Substitutions in a minibinder against a germin-like protein

The target was a germin-like protein from rosids.

Target sequence: MEGFHFLQALFILALASSLAYAFDPSPLQDFCVAINDPNDANGGLNPPHTHPRATEILVVLEGTLYVGFVTSNPDNRLIAKVLNKGDVFVFPVGLVHFQFNPGKSKAVAIAALSSQDPGVITIANAVFGSDPSINPDVLSKAFKLDKSMVKSLQSKF

Starting minibinder: GPTYDVNIIVFDPDTGVHIYPAQLEVLSPNPVRATSPDVTVDIDEDDNARIILRDDDGDEEVIDSPNPDAR

The predicted pose of the binder on its target:
Amino acid sequence: MEGFHFLQALFILALASSLAYAFDPSPLQDFCVAINDPNDANGGLNPPHTHPRATEILVVLEGTLYVGFVTSNPDNRLIAKVLNKGDVFVFPVGLVHFQFNPGKSKAVAIAALSSQDPGVITIANAVFGSDPSINPDVLSKAFKLDKSMVKSLQSKF
Amino acid sequence: GPTYDVNIIVFDPDTGVHIYPAQLEVLSPNPVRATSPDVTVDIDEDDNARIILRDDDGDEEVIDSPNPDAR
């Protein structure tokens, strides 16, 4: 059942990476979402984000990941799955998505993006962590939150 | 063989999510290697994966991820 998924997934990843290189010669950016709190909610979490200029394909090499994306308005459907070694998932360009390691040990994946300049917008950082801050009245109305809660979120991002 | 740009992503519950740009080489018929300065992935003909993580001190952590269907 799963015996050829790695090879097929890696071939698809190699092809996607080759197309991205041909159209966008900029190297991929290395970045780290490091969390130092051992009780942390983000330790194994790549939180909801989008790649404005790339589709992403991911294959799990070790461990287990809970992953998903949310479709555009008006449906806003969550399409999510628990992936094990050899499983593949696609995150369509521009859609909000996430990956989460629910386990206690490291999980490892390989991903390819269809552009070498995919961009990243992490939703919480953009909404609550912008500089200068978005007026709390706007966020209170938009999220249906008390202004005090909005200000609390803004202090954390 | 030819090489392709990919990311190796390590989801570490203790230290967070680390993304390593890597060069993936697909060898015929099946060995695959993805290499970055700090992380190497080797996948053999039976789809057994070996992942080697190197820290700044040069110490290595090895994660062996065997293919459960290969045996």

Each effect reported here rests on a computed assessment of a predicted structure, and nothing was measured.

The first mutant combined P21H and P68N and was predicted to be neutral. Binder Pro21 had only grazed target Gln29, whereas histidine lay against target Leu28. Binder position 68, in a loop, made no lasting contact with either side chain. The starting design remained the template, the best design so far, on which the next mutant was built.

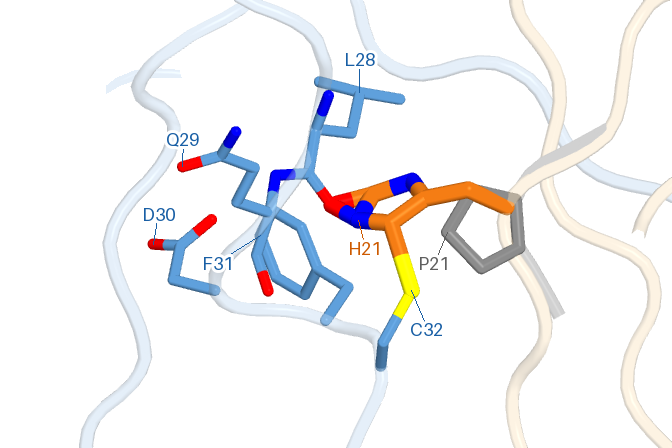
P21H near target Leu28 and Gln29, with the old side chain gray, the new one orange and target residues blue. Here and below, any dashes link polar atoms that lie close in one sampled model; some don't hold up in repeat predictions, and the text doesn't count them.

N7Y with I51V also left predicted binding about the same. Binder Asn7, on the first strand, formed a backbone hydrogen bond with target Ala111. Tyrosine kept that bond and added packing against target Leu28, Phe31 and Leu113, while binder Val51 met target Val108 as isoleucine had. The extra hydrophobic contact brought no net gain, and neither substitution was kept.

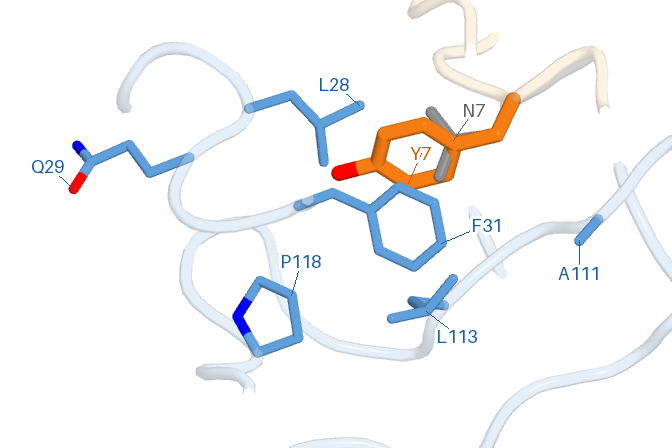
N7Y with target Leu28, Phe31, Ala111 and Leu113.

Pairing I19L with Y20H on the second strand made no appreciable difference to predicted binding. Binder Ile19 had rested on target Phe31, but leucine only brushed target Asp30 and Cys32. Binder position 20 had no steady partner before or after. The Phe31 contact therefore seemed dispensable, and the template stood.

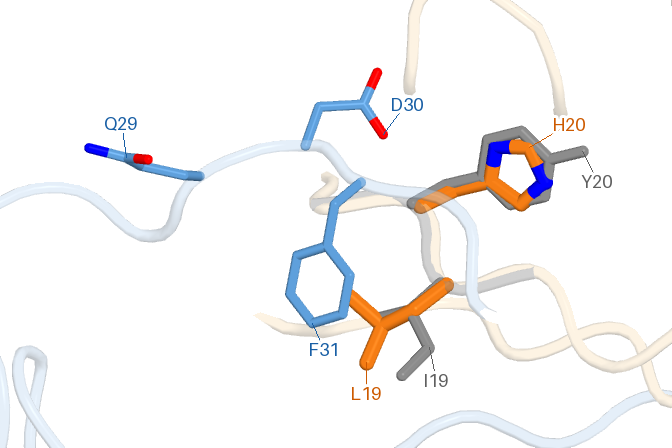
I19L and Y20H beside target Gln29, Asp30 and Phe31.

V26P was predicted to strengthen binding, and this mutant became the template. Binder Val26, on the second strand, had made only glancing contact with target Ala14. Proline made no steady contact, and binder Ile19 lost its packing on target Phe31, so the contacts did not explain the gain. Proline restricts the backbone and may have favored a suitable binder shape.

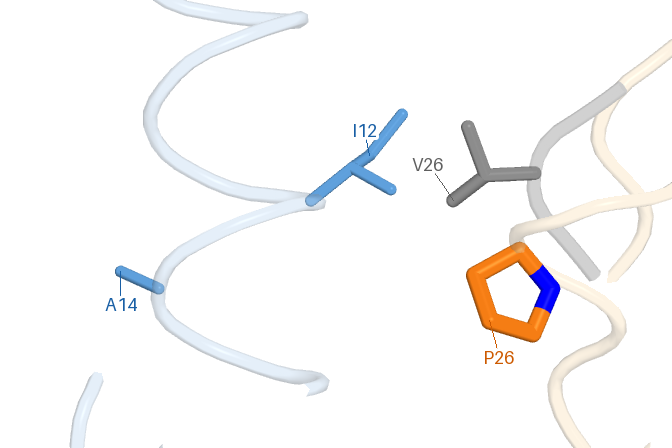
V26P near target Ile12 and Ala14.

The combination of I9L and E61I was predicted to weaken binding and was discarded. Binder Leu9 preserved the backbone hydrogen bond from Ile9 to target Ala109 and added packing on target Ala111. On the sixth strand, binder Glu61 had formed a salt bridge with target Lys106, which the uncharged isoleucine hardly reached. Losing that charge pair was a plausible cause, although the two substitutions were not separated.

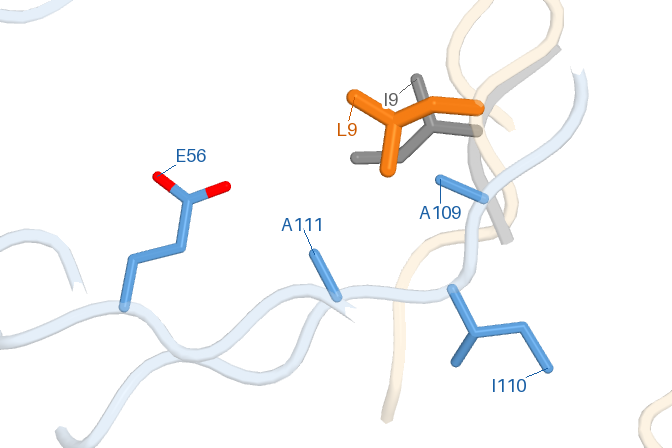
I9L with target Glu56, Ala109, Ile110 and Ala111.

N7E together with F11R was predicted to destabilize the complex greatly. Binder Phe11 had nestled among target Leu65, Gln99, Asn101 and Ala107. Arginine retained the backbone hydrogen bonds and hydrogen-bonded to Gln99, but of that packing only the Gln99 contact survived. Binder Glu7 also brought a negative charge close to target Asp30. Both the poorer filling of a partly hydrophobic site and the repulsion could have contributed, and the template was retained.

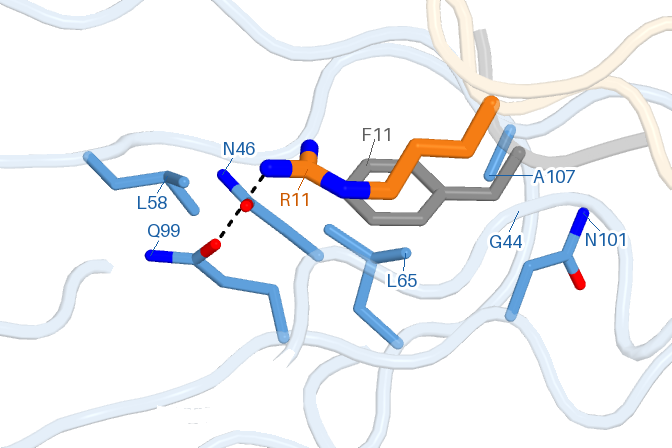
F11R among target Leu65, Gln99, Asn101 and Ala107.

For A34L with I51V, the prediction was much weaker binding, and the pair was dropped. Binder Ala34, on the third strand, had scarcely reached target Ile110, and leucine now pressed against it. Binder Val51 again maintained the contact with target Val108. Because I51V had been tolerated alongside N7Y, crowding by the larger Leu34 was the likelier explanation, though it was not tested alone.

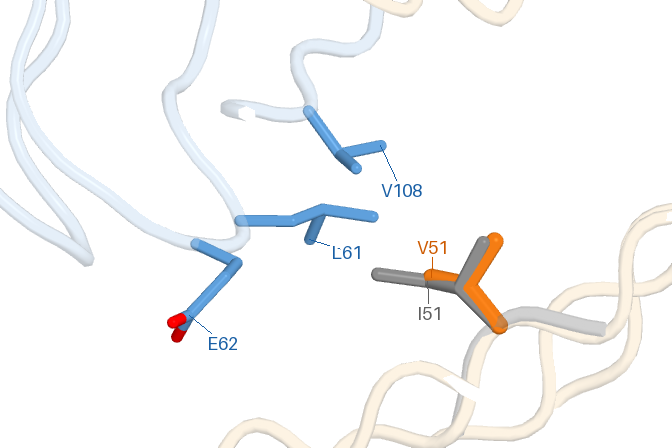
I51V with target Leu61, Glu62 and Val108.

S65H, on the sixth strand, was predicted to be strongly deleterious and was not kept. Binder Ser65 had hydrogen-bonded to target Glu62 and to the backbone of target Leu61. Histidine kept the Glu62 bond and engaged target Lys85, but lost the Leu61 bond. Farther away, target Lys106 lost its salt bridge with binder Asp12 and its packing with binder Ile63. The bulkier ring may have disturbed how the binder sat, despite making good local contacts.

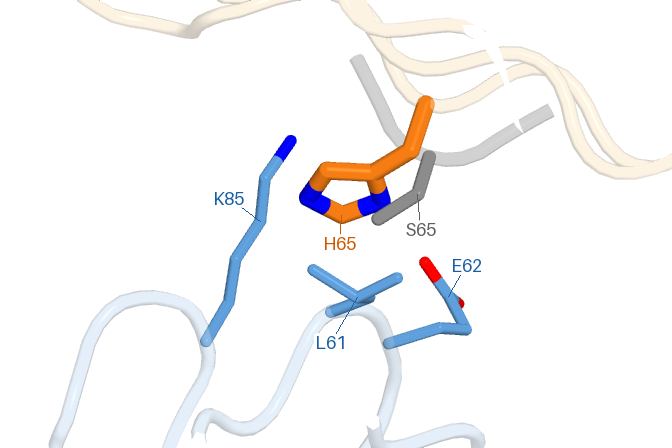
S65H beside target Leu61, Glu62 and Lys85.

Introducing V17L and I19L was predicted to weaken binding sharply, so the template stayed. Binder Val17, on the second strand, had packed against target Gly44, Leu45 and Asn46 and shared a backbone hydrogen bond with target Ile35. Leucine held only the Asn46 contact, and the binder shifted on the target. Binder position 19 touched the target lightly with either residue. Since I19L had been tolerated earlier, a poor fit of the longer Leu17 seemed the more probable cause.

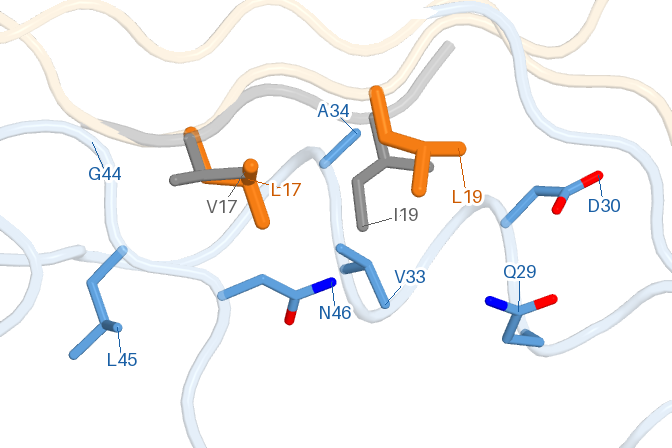
V17L and I19L with target Val33, Ala34, Gly44, Leu45 and Asn46.

The mutant carrying V39A and A49V was predicted to stabilize the complex and became the new template. Binder position 39 had no steady contact in either form. On the fifth strand, binder Ala49 had likewise lacked a partner, but valine reached target Phe6 and Leu61. Binder Ile43 and Asp47 also gained packing on Phe6. A modestly larger side chain plausibly filled out this hydrophobic patch, although V39A may have contributed.

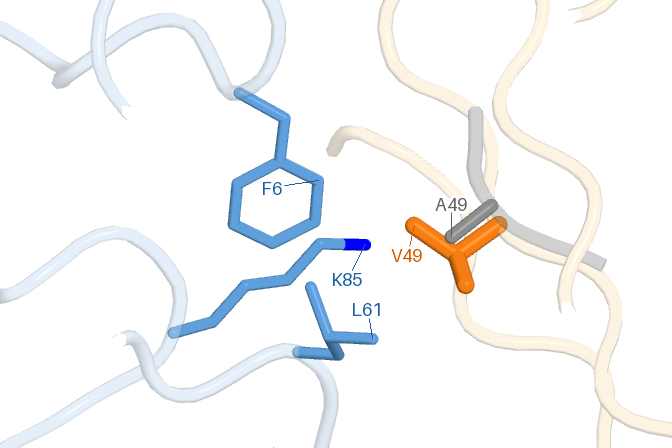
A49V with target Phe6, Leu61 and Lys85.

N7D by itself was predicted to be neutral and was not carried forward. Aspartate kept the backbone hydrogen bond from binder position 7 to target Ala111, as expected for a bond that does not use the side chain. Unlike the longer glutamate tried earlier, it showed no close approach to target Asp30.

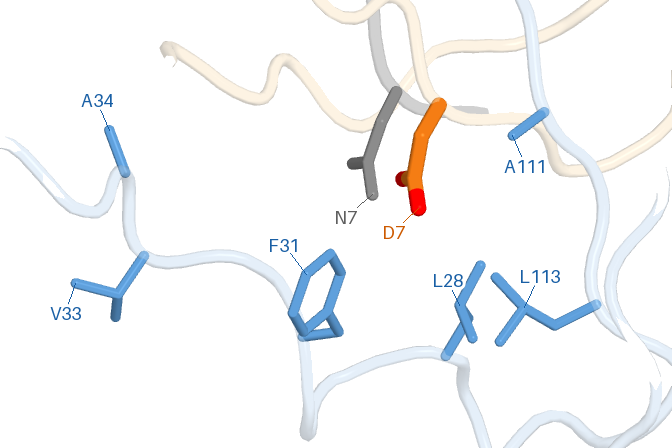
N7D near target Phe31, Val33, Ala111 and Leu113.

T15R had no clear effect on predicted binding, leaving the template unchanged. Neither threonine nor arginine at this position on the binder's second strand made a lasting contact, so the added positive charge apparently found no partner.

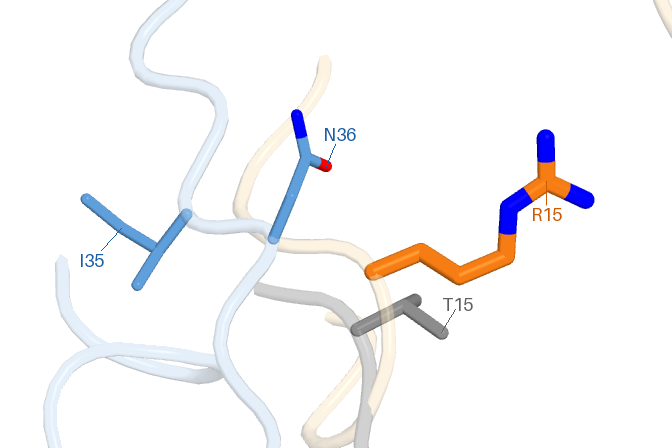
T15R near target Ile35 and Asn36.

D12Y combined with S65E was predicted to destabilize the complex severely and was set aside. Binder Tyr12 retained the backbone hydrogen bond to target Gly44 and the packing on target Lys106, but could not replace aspartate's salt bridge to that lysine. Binder Glu65 gained a salt bridge with target Lys85, yet lost serine's hydrogen bonds and placed a like charge beside target Glu62. Either substitution could have outweighed the new charge pair.

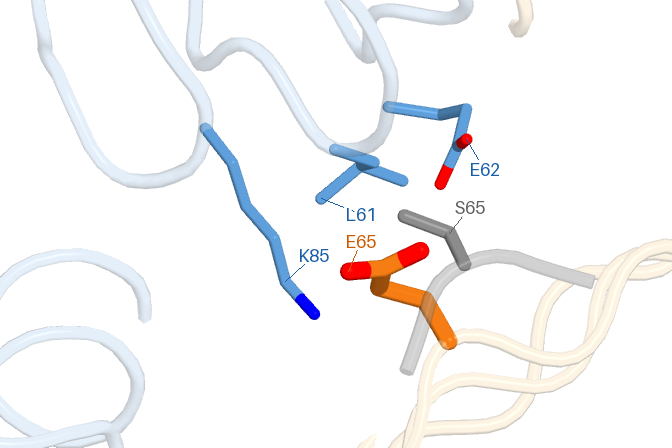
S65E with target Leu61, Glu62 and Lys85.

N7D was then paired with P31A, and the mutant was predicted to be beneficial, making it the template. Binder Asp7 again kept the backbone bond to target Ala111, while binder position 31, on the third strand, had no steady contact before or after. Elsewhere, binder Ile63 regained packing on target Glu62. N7D alone had been neutral on the same template, which pointed to P31A or the combination, perhaps acting through the binder's own conformation.

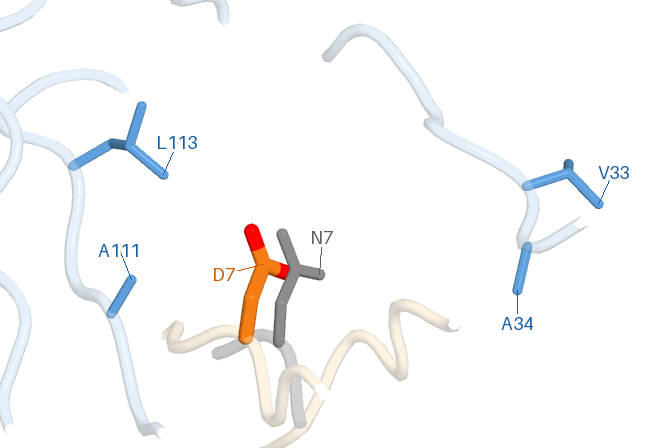
N7D with target Val33, Ala34, Ala111 and Leu113.

With P21M and P26V, predicted binding was essentially unchanged, and neither was adopted. Binder Met21 lay against target Gln29, where proline had lacked a steady contact, and binder position 26 remained without a partner. Restoring Val26 thus carried no net cost here. The earlier benefit of proline may have depended on the template, or methionine may have offset its loss.

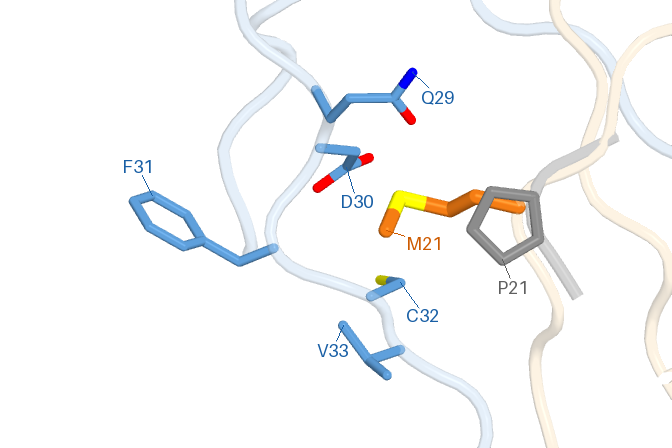
P21M beside target Gln29, Asp30 and Phe31.

L24R with S65L was predicted to be highly deleterious, and the template was kept. Binder Leu24, on the second strand, had skimmed target Leu13, whereas arginine packed on target Ala14. Binder Leu65 still touched target Glu62 but lost serine's hydrogen bonds to Glu62 and Lys85. Arg24 may have shared the blame, but histidine, glutamate and leucine had now all appeared at position 65 in much poorer mutants, suggesting that this site needed a small polar residue.

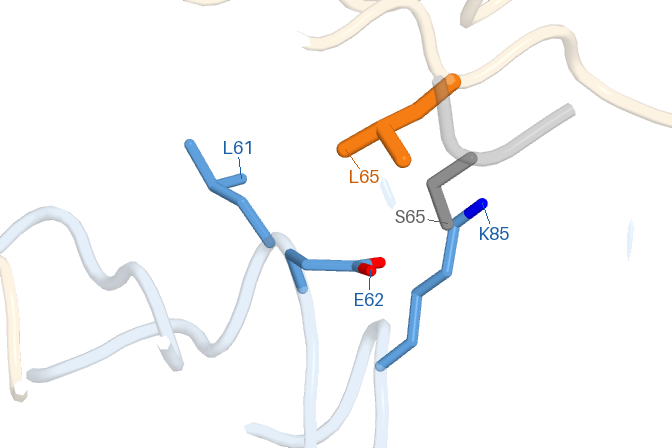
S65L with target Leu61, Glu62 and Lys85.

Y4M plus I9L, both on the first strand, was predicted to be neutral and was not retained. Methionine moved the packing of binder position 4 from target Ser17 to Ala14. Binder Leu9 once more kept the backbone bond to target Ala109 and touched target Ala111. Its tolerance here supported the inference that E61I had driven the earlier predicted loss.

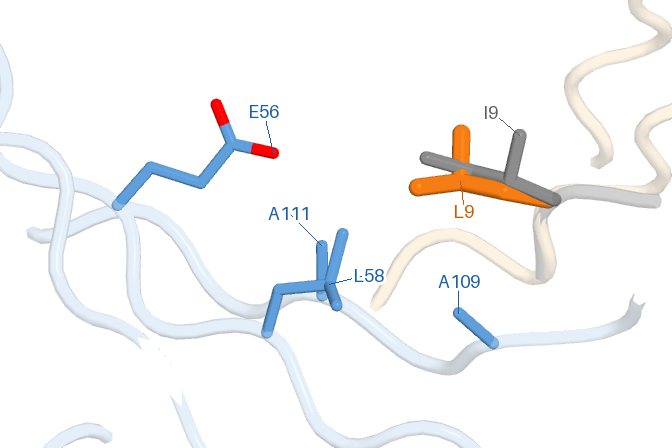
I9L with target Glu56, Leu58, Ala109 and Ala111.

I8S together with V17Y was predicted to weaken binding drastically. Binder Ile8 had lightly touched target Val108, Ala109 and Ile110, and binder Val17 had packed on target Gly44, Leu45 and Asn46. The mutant could not be placed on the target with confidence, so no new contacts could be assigned. Tyrosine may have been too large for the valine's site, or serine may have undermined the first strand.

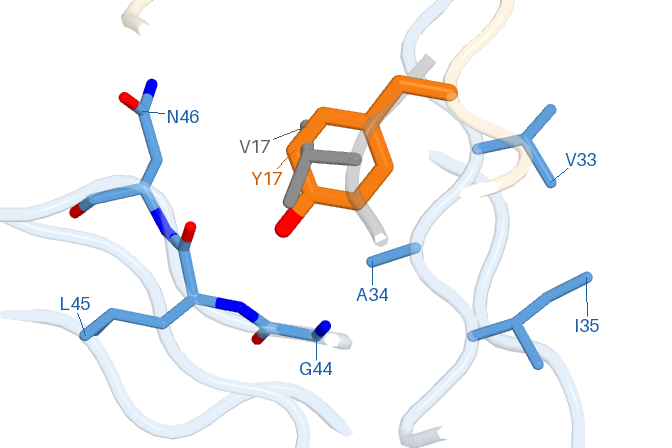
V17Y with target Gly44, Leu45 and Asn46.

The best design overall was therefore the template carrying N7D, V26P, P31A, V39A and A49V. It was predicted to bind far more strongly than the starting design, with a confidently modelled interface.

Final sequence: GPTYDVDIIVFDPDTGVHIYPAQLEPLSPNAVRATSPDATVDIDEDDNVRIILRDDDGDEEVIDSPNPDAR

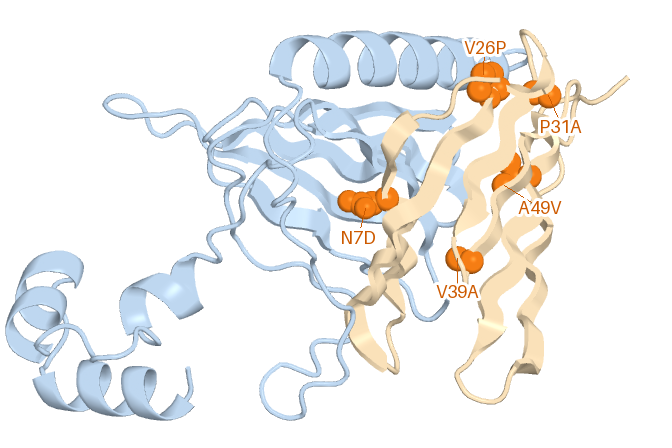
The final complex, with the target pale blue, the binder pale orange and side chains that differ from the start as orange spheres.

For this target, the predictions favored a binder strand paired through backbone hydrogen bonds, from binder positions 7, 9 and 11 to target Ala111, Ala109 and Ala107. Position 7 accepted asparagine, aspartate or tyrosine, and position 9 isoleucine or leucine. The preferred side chains were aromatic Phe11 against target Leu65 and Gln99, compact Val17 against target Gly44 to Asn46, and hydrophobic Val49 toward target Phe6 and Leu61, although that last contact was not steady in the final model. Acidic Asp12 and Glu61 on the binder complemented target Lys106, and small, polar Ser65 suited target Glu62 and Lys85.

The predictions argued against enlarging binder position 65. Less certainly, because these substitutions came in pairs, they disfavored added bulk at binder positions 17 and 34, arginine at 11, removal of either acid facing target Lys106, and negative charge close to target Asp30 or Glu62. They favored preserving these snug fits and charge pairs over simply adding contacts, and some gains came from binder positions that had no steady contact with the target.